Researcher: The target is a hemerythrin-like domain-containing protein from Asticcacaulis.

Target sequence: MDIYKYLKKDHDKVADLMEQVISTKDLSERQALFETIKLELSLHADTEEKTFYKAIDDATRSKAVEEKVEHANEEHDEIREYLGKLTKTPLTDELWIETFGEFKHSVAHHVEEEEGDIFEKAKKYLSQEEAVQLAKDMDALKKQAKKEMAVSAPAPLPAE

Starting binder: QSFPEDVQSTLDRIAAHSEEGKRLADEFLELAKNADPELAKYVEGGSIQLIAYARFLADDDDEDEFLDYLTAELRNIVEGLKAAQ

In silico complex, binder last:
Amino acid sequence: MDIYKYLKKDHDKVADLMEQVISTKDLSERQALFETIKLELSLHADTEEKTFYKAIDDATRSKAVEEKVEHANEEHDEIREYLGKLTKTPLTDELWIETFGEFKHSVAHHVEEEEGDIFEKAKKYLSQEEAVQLAKDMDALKKQAKKEMAVSAPAPLPAE
Amino acid sequence: QSFPEDVQSTLDRIAAHSEEGKRLADEFLELAKNADPELAKYVEGGSIQLIAYARFLADDDDEDEFLDYLTAELRNIVEGLKAAQ
């Protein structure tokens, strides 16, 4: 599995979870889905920046490519801001689902740009062997982060 | 019942995995059974958190590592519930 298939797998998983948030009316299930999305997207963005984006930046001095990677990082920060806003908004608030729709659109836009333009540019600078190694590196970082999360003690949050 | 259906099966897997897992699963169920209305909100929140972690970790190839991580998460939840009591 190369980095392009690895990233698409993550993107498809998140897209499916977001569709389930929209379609469920059970607030407990919606909250569990949203908590899963937070974990998946945060880990995806953090590890992607350290592997795929870094590799693209290291592989070329093109200002156009550097600007694309910087824009992608800015979109990750926008997604983090949406996650923060949704976390602070009560799930029972009618604005929650509206804000989630904006968040979903932002994620979809980022994914479309990444799987299109960024993948195309990355393939010009990264060999297939490097793409396979990046997927392994990202997976290893995710496993280490999951191990570190298991030793951290997040307090349980009340439902509602 | 206030539990999502996945909670009991997740607790059963944790309990089967280790002696600590069994103790934590039993403690969680006892806290849930005896919860006053305020604590009950945290029990439901803890259940949601446990299920979200299980779903997030489900891609792991190593079932023992997966269950070790879930056991640690249940430990965090139970400790938090006791502190909120």
């Amino acid at each position: 599995m190369d980095i392009y298939k690895y990233l698409k797998k993550d993107h498809d998983k998140v897209a499916d979870l977001m569709e389930q948030v929209i379609s469920t009316k059970d607030l407990s299930e919606r909250q569990a889905l949203f908590e899963t999305i937070k974990l998946e997207l945060s880990l995806h963005a953090d590890t992607e920046e350290k592997t795929f984006y870094k590799a693209i930046d290291d592989a070329t001095r093109s200002k156009a490519v550097e600007e694309k990677v910087e824009h992608a990082n800015e979109e990750h920060d926008e997604i983090r801001e949406y996650l923060g806003k949704l976390t602070k908004t009560p799930l029972t608030d009618e604005l929650w689902i509206e804000t989630f729709g904006e968040f979903k659109h932002s994620v979809a836009h980022h994914v479309e740009e990444e799987e299109g333009d960024i993948f195309e540019k990355a393939k010009k600078y990264l060999s297939q062997e490097e793409a396979v190694q990046l997927a392994k590196d990202m997976d290893a970082l995710k496993k280490q982060a999951k191990k570190e999360m298991a030793v951290s003690a997040p307090a349980p949050l009340p439902a509602e | 019942q206030s539990f999502p259906e996945d909670v009991q099966s997740t607790l059963d897997r944790i309990a089967a995995h280790s002696e600590e897992g069994k103790r934590l699963a039993d403690e969680f169920l006892e806290l849930a059974k005896n919860a006053d209305p305020e604590l009950a909100k945290y029990v439901e929140g803890g259940s949601i958190q446990l299920i979200a972690y299980a779903r997030f970790l489900a891609d792991d190839d190593d079932e023992d590592e997966f269950l070790d991580y879930l056991t640690a998460e249940l430990r965090n939840i139970v400790e938090g519930l006791k502190a909120a009591q």

Modeller: All structures and binding effects here are computed estimates that experiments would have to confirm.

Researcher: What does E73V do in the binder's fourth helix?

Modeller: Predicted affinity increases greatly. The glutamate has no stable partner, whereas valine rests against target A150 and A153. Binder Y53 also reaches target A153, while binder A72 meets target V151 and binder N76 hydrogen-bonds to that valine's backbone. A compact nonpolar side chain probably suits this alanine patch better than a charge does. This mutant becomes the running best.

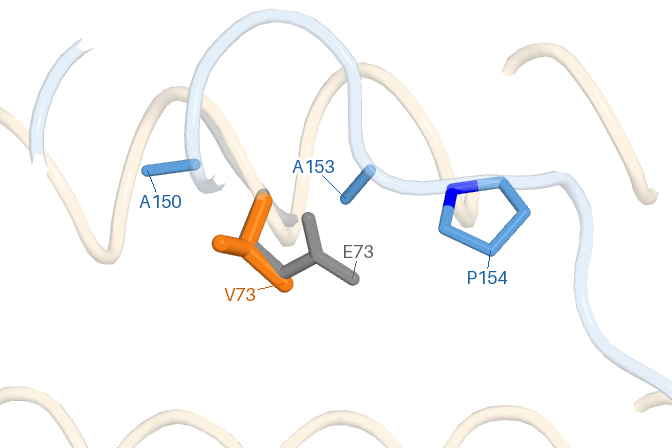
E73V is shown with the old side chain gray, the new one orange, and target A150, A153 and P154 blue. Each close-up shows one of several predicted models, with close polar atoms joined by dashes; some don't hold up in repeat predictions, and the text doesn't count them.

Researcher: What about K41A/I48H, in the third helix?

Modeller: It is a much poorer predicted binder than the running best. Alanine keeps the lysine's contacts with target P158 and A159. Histidine stays against target S28, Q31 and A32, adding a hydrogen bond to S28. Farther away, binder A72 loses target V151 and binder V73 loses target A153. The local contacts do not explain the drop, and neither mutation can be singled out.

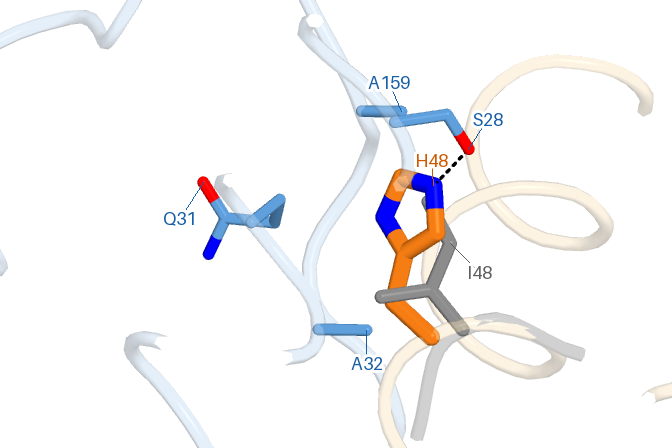
I48H is shown with target S28, Q31, A32 and A159.

Researcher: How does Y53K/A72G fare?

Modeller: It is expected to reduce affinity sharply. The tyrosine spans target L39 and A153, but lysine meets M149 instead. Glycine gives up the alanine's contact with target V151, and binder V73 leaves its patch. Both mutations remove nonpolar surface, which may loosen this region, though their shares are unknown.

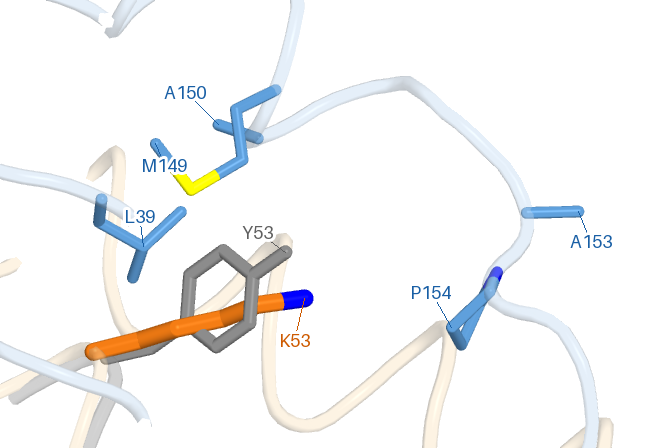
Y53K is shown with target L39, M149, A150 and A153.

Researcher: And Y69A, in the fourth helix?

Modeller: Predicted affinity is essentially unchanged. The tyrosine lies against target K147 and A150, while alanine only grazes A150. The ring apparently contributes little overall despite sitting at the interface. The running best still carries only E73V.

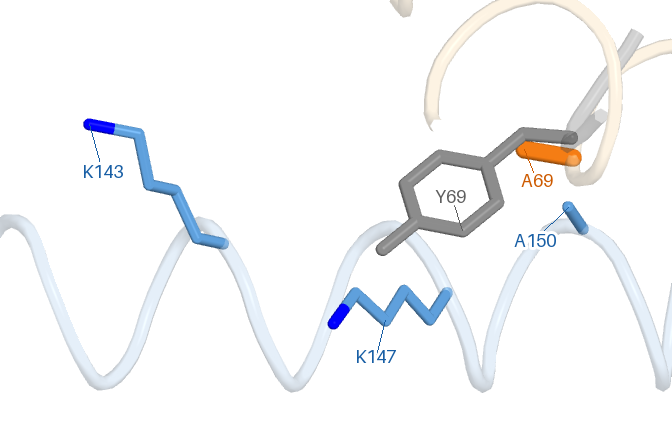
Y69A is shown with target K143, K147 and A150.

Researcher: What happens with A52T/A72P?

Modeller: The pair is predicted to destabilize the complex severely. Binder A52, in the third helix, nestles against target A32 and E35, and its backbone hydrogen-bonds to target T36. Threonine retains only E35. Proline still touches target V151, but binder N76 loses its hydrogen bond there. Threonine's branch may crowd a close fit, and proline may distort the fourth helix; either could contribute.

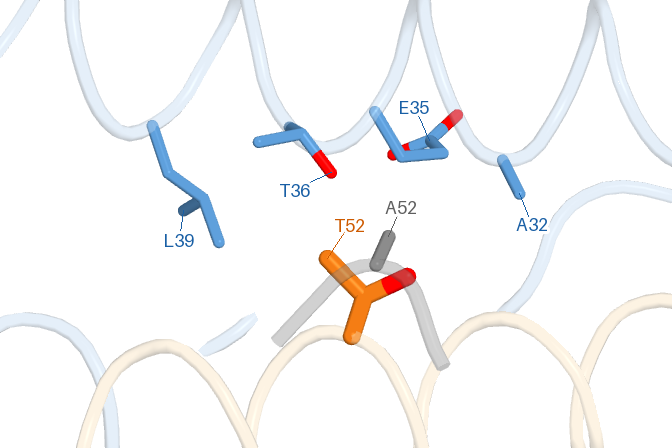
A52T is shown with target A32, E35, T36 and L39.

Researcher: What does Y53W give?

Modeller: It is a comparable predicted binder, so the running best stays. Tryptophan keeps target L39 and A153 and adds M149 and A150. However, binder F56 loses its backbone hydrogen bond to target K146, and binder A72 and V73 each lose packing. The larger ring's gains may be offset by these losses.

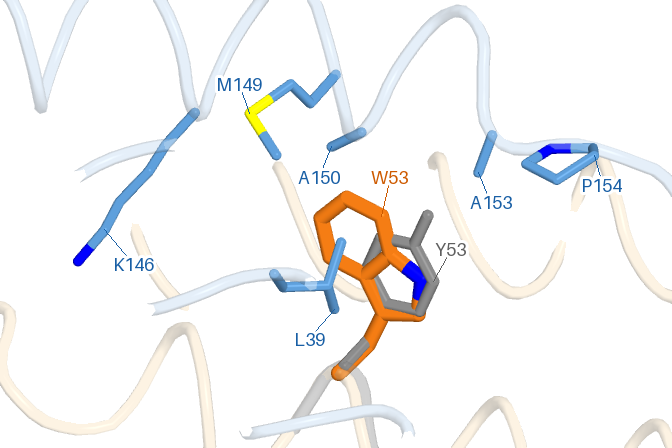
Y53W is shown with target L39, M149, A150 and A153.

Researcher: How about Q49T/A52T, both in the third helix?

Modeller: Predicted affinity decreases steeply. The glutamine hydrogen-bonds to the backbone of target P154, whereas the shorter threonine finds no lasting partner. At binder position 52, threonine touches target E35 and T36 but loses A32 and the hydrogen bond to T36. Lost reach and a poorer fit could both matter.

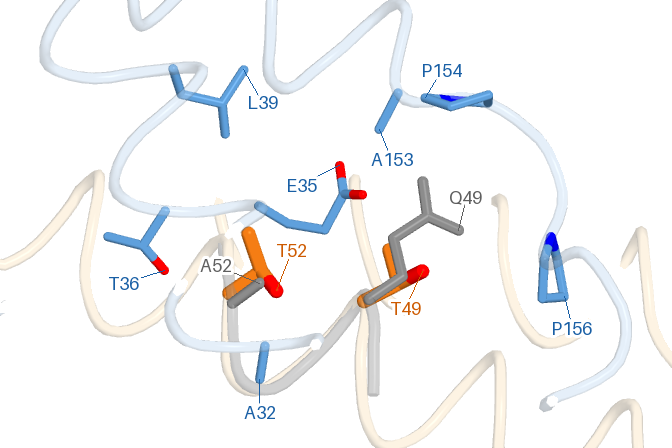
Q49T/A52T is shown with target A32, E35, T36 and P154.

Researcher: What is the effect of E44Q/G46F, earlier in that helix?

Modeller: It is expected to reduce affinity. The glutamate hydrogen-bonds to target S28 and touches A159, while glutamine merely brushes S28. Phenylalanine makes fuller contact with target P156 than glycine does, but binder K41 and Y42 lose target P158. The ring may displace the target's tail, although its effect cannot be separated from that of E44Q.

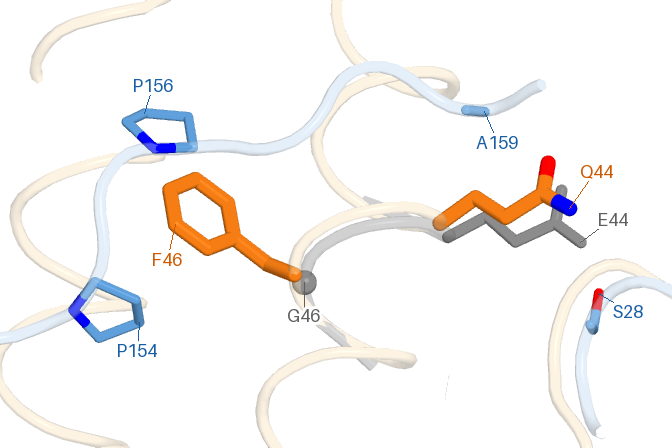
E44Q/G46F is shown with target S28, P154, P156 and A159.

Researcher: And G45W/F56W?

Modeller: This mutant is inferior by the score. At binder position 56, tryptophan reproduces the phenylalanine's contacts with target L39, E40, L43, K146 and M149. At position 45, where glycine only skims the tail, tryptophan reaches target Q31, E35 and P156 through P158, and hydrogen-bonds to the backbone of A155. Meanwhile, binder K41 loses target P158 and A159. The added bulk may cost the tail its original seating, but neither mutation is tested alone.

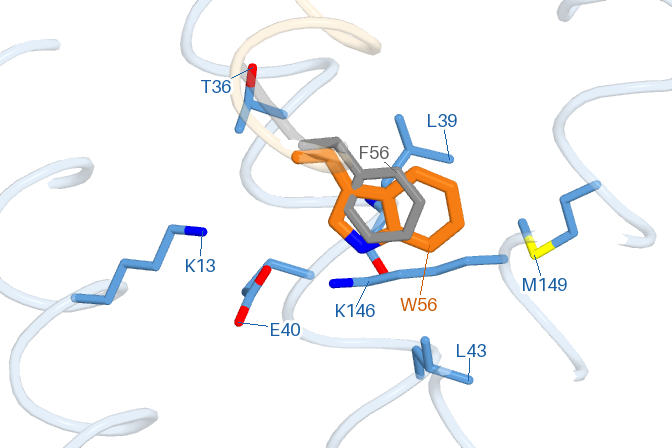
F56W is shown with target L39, E40, L43, K146 and M149.

Researcher: What does K41F do by itself?

Modeller: Predicted affinity decreases. Like lysine, phenylalanine touches target P158 and makes a backbone-to-backbone hydrogen bond with target A159, so the contacts offer no explanation. Lysine's charge might be useful near the target's acidic end, which would also fit K41A/I48H, but that is conjecture.

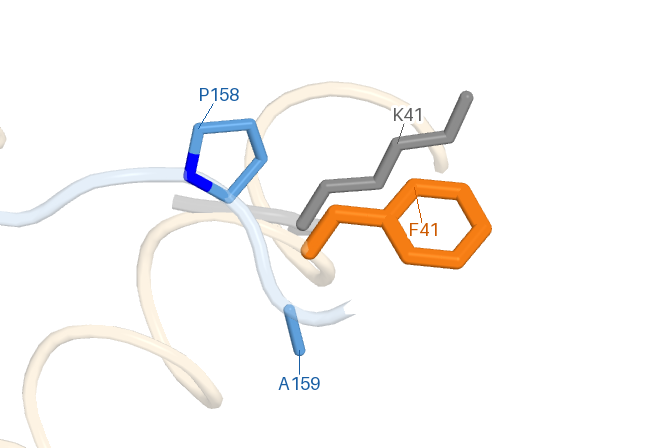
K41F is shown with target P158 and A159.

Researcher: How does I48W/A52R compare?

Modeller: It is a far poorer predicted binder. Tryptophan keeps target S28 and A32 but exchanges Q31 for E29. Arginine keeps target A32 and E35 but lacks the alanine's backbone hydrogen bond to T36. Binder E44 also loses its bond to target S28. Two large side chains a helical turn apart may be more than this surface can accommodate.

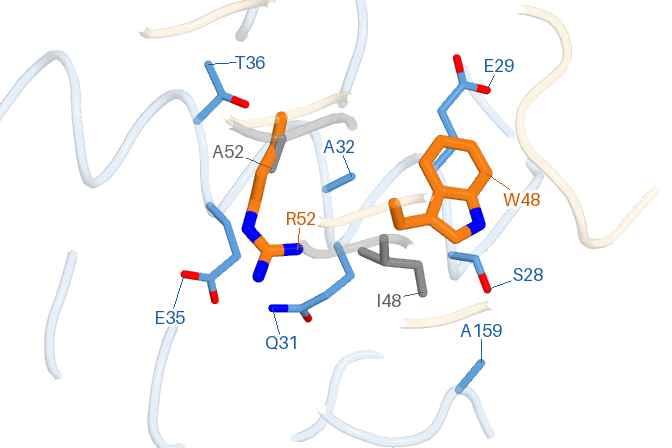
I48W/A52R is shown with target S28, E29, Q31, A32, E35 and T36.

Researcher: What about Q49F/L81K?

Modeller: The pair is predicted to destabilize the complex greatly. In the running best, the glutamine bonds to the backbone of target P154, and the fourth-helix leucine leans on target P156. The mutant cannot be placed reliably on the target, so its contacts are unknown. Plausibly, phenylalanine cannot replace that hydrogen bond and lysine is less suited to a proline ring.

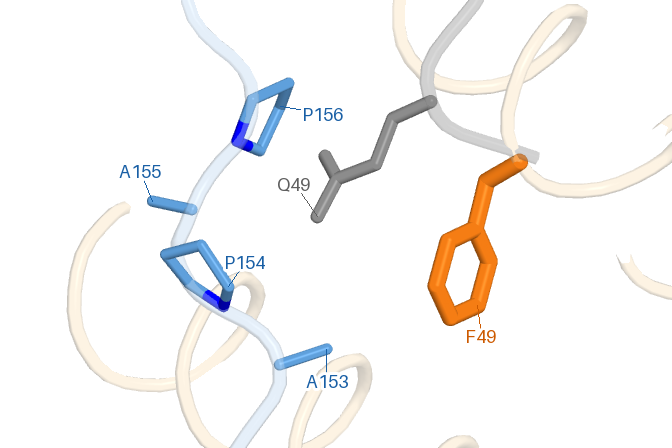
Q49F is overlaid on the earlier design's pose, with target A153, P154, A155 and P156.

Researcher: And A52T/Y69A together?

Modeller: Predicted affinity decreases. Threonine again loses target A32 and the hydrogen bond to T36, while alanine at binder position 69 gives up target K147. Since Y69A alone is neutral, A52T is the likely cause. A side chain that branches close to the backbone may fit badly where the two helices meet.

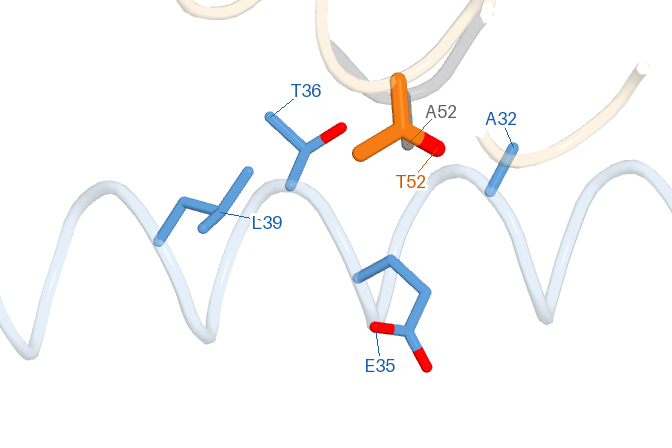
A52T is shown with target A32, E35, T36 and L39.

Researcher: What happens with D60L/Y69A?

Modeller: It is expected to enhance affinity. The aspartate, in the loop between the binder's third and fourth helices, has no persistent contact. Leucine lies against target K143 and K147, and binder D59 gains a salt bridge to target K146. Binder A69 again only grazes target A150. Because Y69A alone changes little, D60L probably supplies the gain, perhaps by covering the lysines' hydrocarbon stems. Both mutations join E73V in the running best.

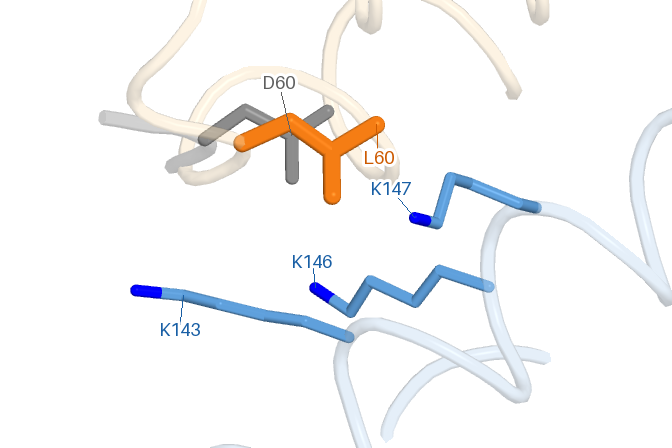
D60L is shown with target K143, K146 and K147.

Researcher: What does I48E do on that background?

Modeller: Predicted affinity holds about level, and the mutation is not kept. Glutamate retains the isoleucine's contacts with target S28 and Q31, loses A32 and adds a hydrogen bond to S28. The polar contact may make up for the lost packing.

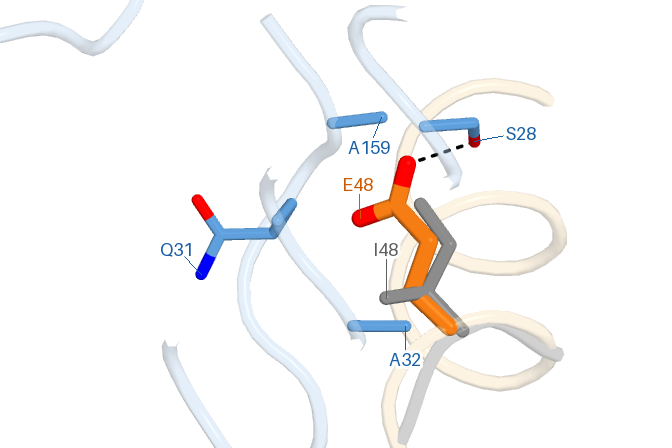
I48E is shown with target S28, Q31, A32 and A159.

Researcher: How does G46F/A52Y fare?

Modeller: It is far inferior by the score. Tyrosine leaves the alanine's partners, target E35 and T36, and lies against E29, A32 and L33, hydrogen-bonding to E29. Phenylalanine again meets target P156, but binder K41 and E44 lose their hydrogen bonds to target A159 and S28. Enlarging these small residues probably shifts the helix against the target.

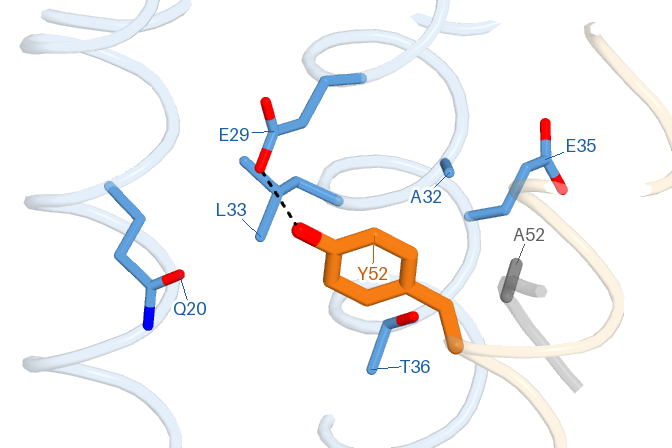
A52Y is shown with target E29, A32, L33, E35 and T36.

Researcher: And A52T/L60I?

Modeller: It is a poorer predicted binder. Threonine once more loses target A32 and the bond to T36. Isoleucine keeps target K147 but loses the leucine's contact with K143, and binder D59 loses a salt bridge to target K13. A52T may account for the decline, so the effect of L60I remains uncertain.

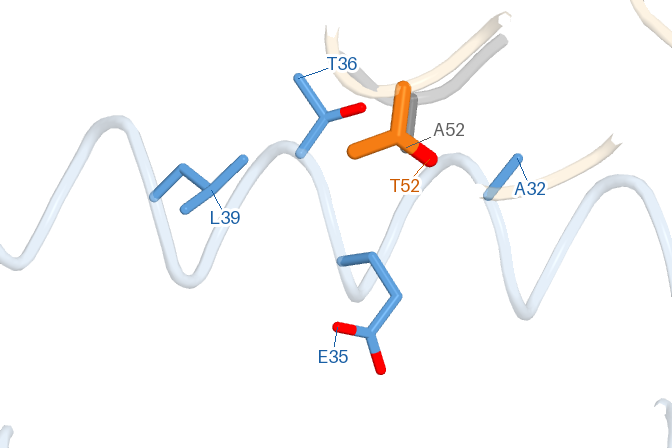
A52T is shown with target A32, E35, T36 and L39.

Researcher: Which design is best overall?

Modeller: D60L/Y69A/E73V is a far better predicted binder than the start, and its interface is modelled with confidence.

Its sequence is: QSFPEDVQSTLDRIAAHSEEGKRLADEFLELAKNADPELAKYVEGGSIQLIAYARFLADLDDEDEFLDALTAVLRNIVEGLKAAQ

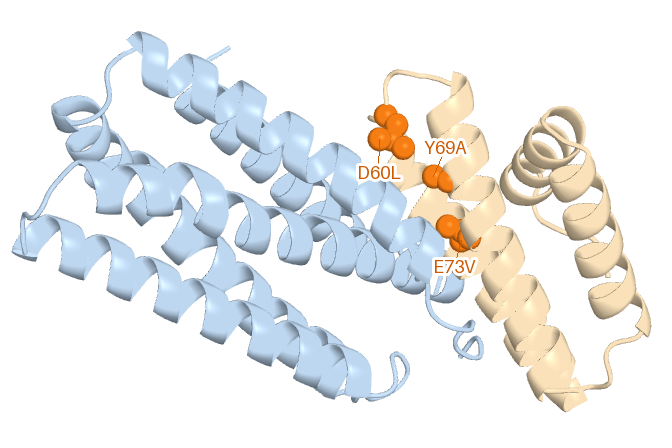
The whole final complex is shown with the target pale blue, the binder pale orange, and the side chains of D60L/Y69A/E73V as orange spheres.

Researcher: What does this target want from a binder?

Modeller: The predictions favor nonpolar side chains at two binder sites: valine at 73, beside target A150, and probably leucine at 60, against target K143 and K147. Around that leucine, binder D59, D61 and E65 form salt bridges with target lysines.

The binder's third helix carries much of the interface. The favored pattern is a small alanine at 52, against target A32, E35 and T36, with aromatic rings at binder positions 53 and 56 over target L39. Binder K41, Y42, E44, Q49 and L81 hold the target's tail through packing and hydrogen bonds to its backbone, while binder A72 and N76 engage target V151. Lysine is preferred to phenylalanine at 41, but support for these other contacts comes from paired mutations or the modelled structure alone.

There is some freedom, since the binder tolerates glutamate at 48, tryptophan at 53 and alanine at 69. The predictions argue most consistently against enlarging position 52. With less certainty, they also disfavor bulky rings at 45 and 46, replacing the glutamine at 49, lysine at 53 or 81, and glycine or proline at 72. Extra contacts do not reliably raise predicted affinity when they displace existing ones.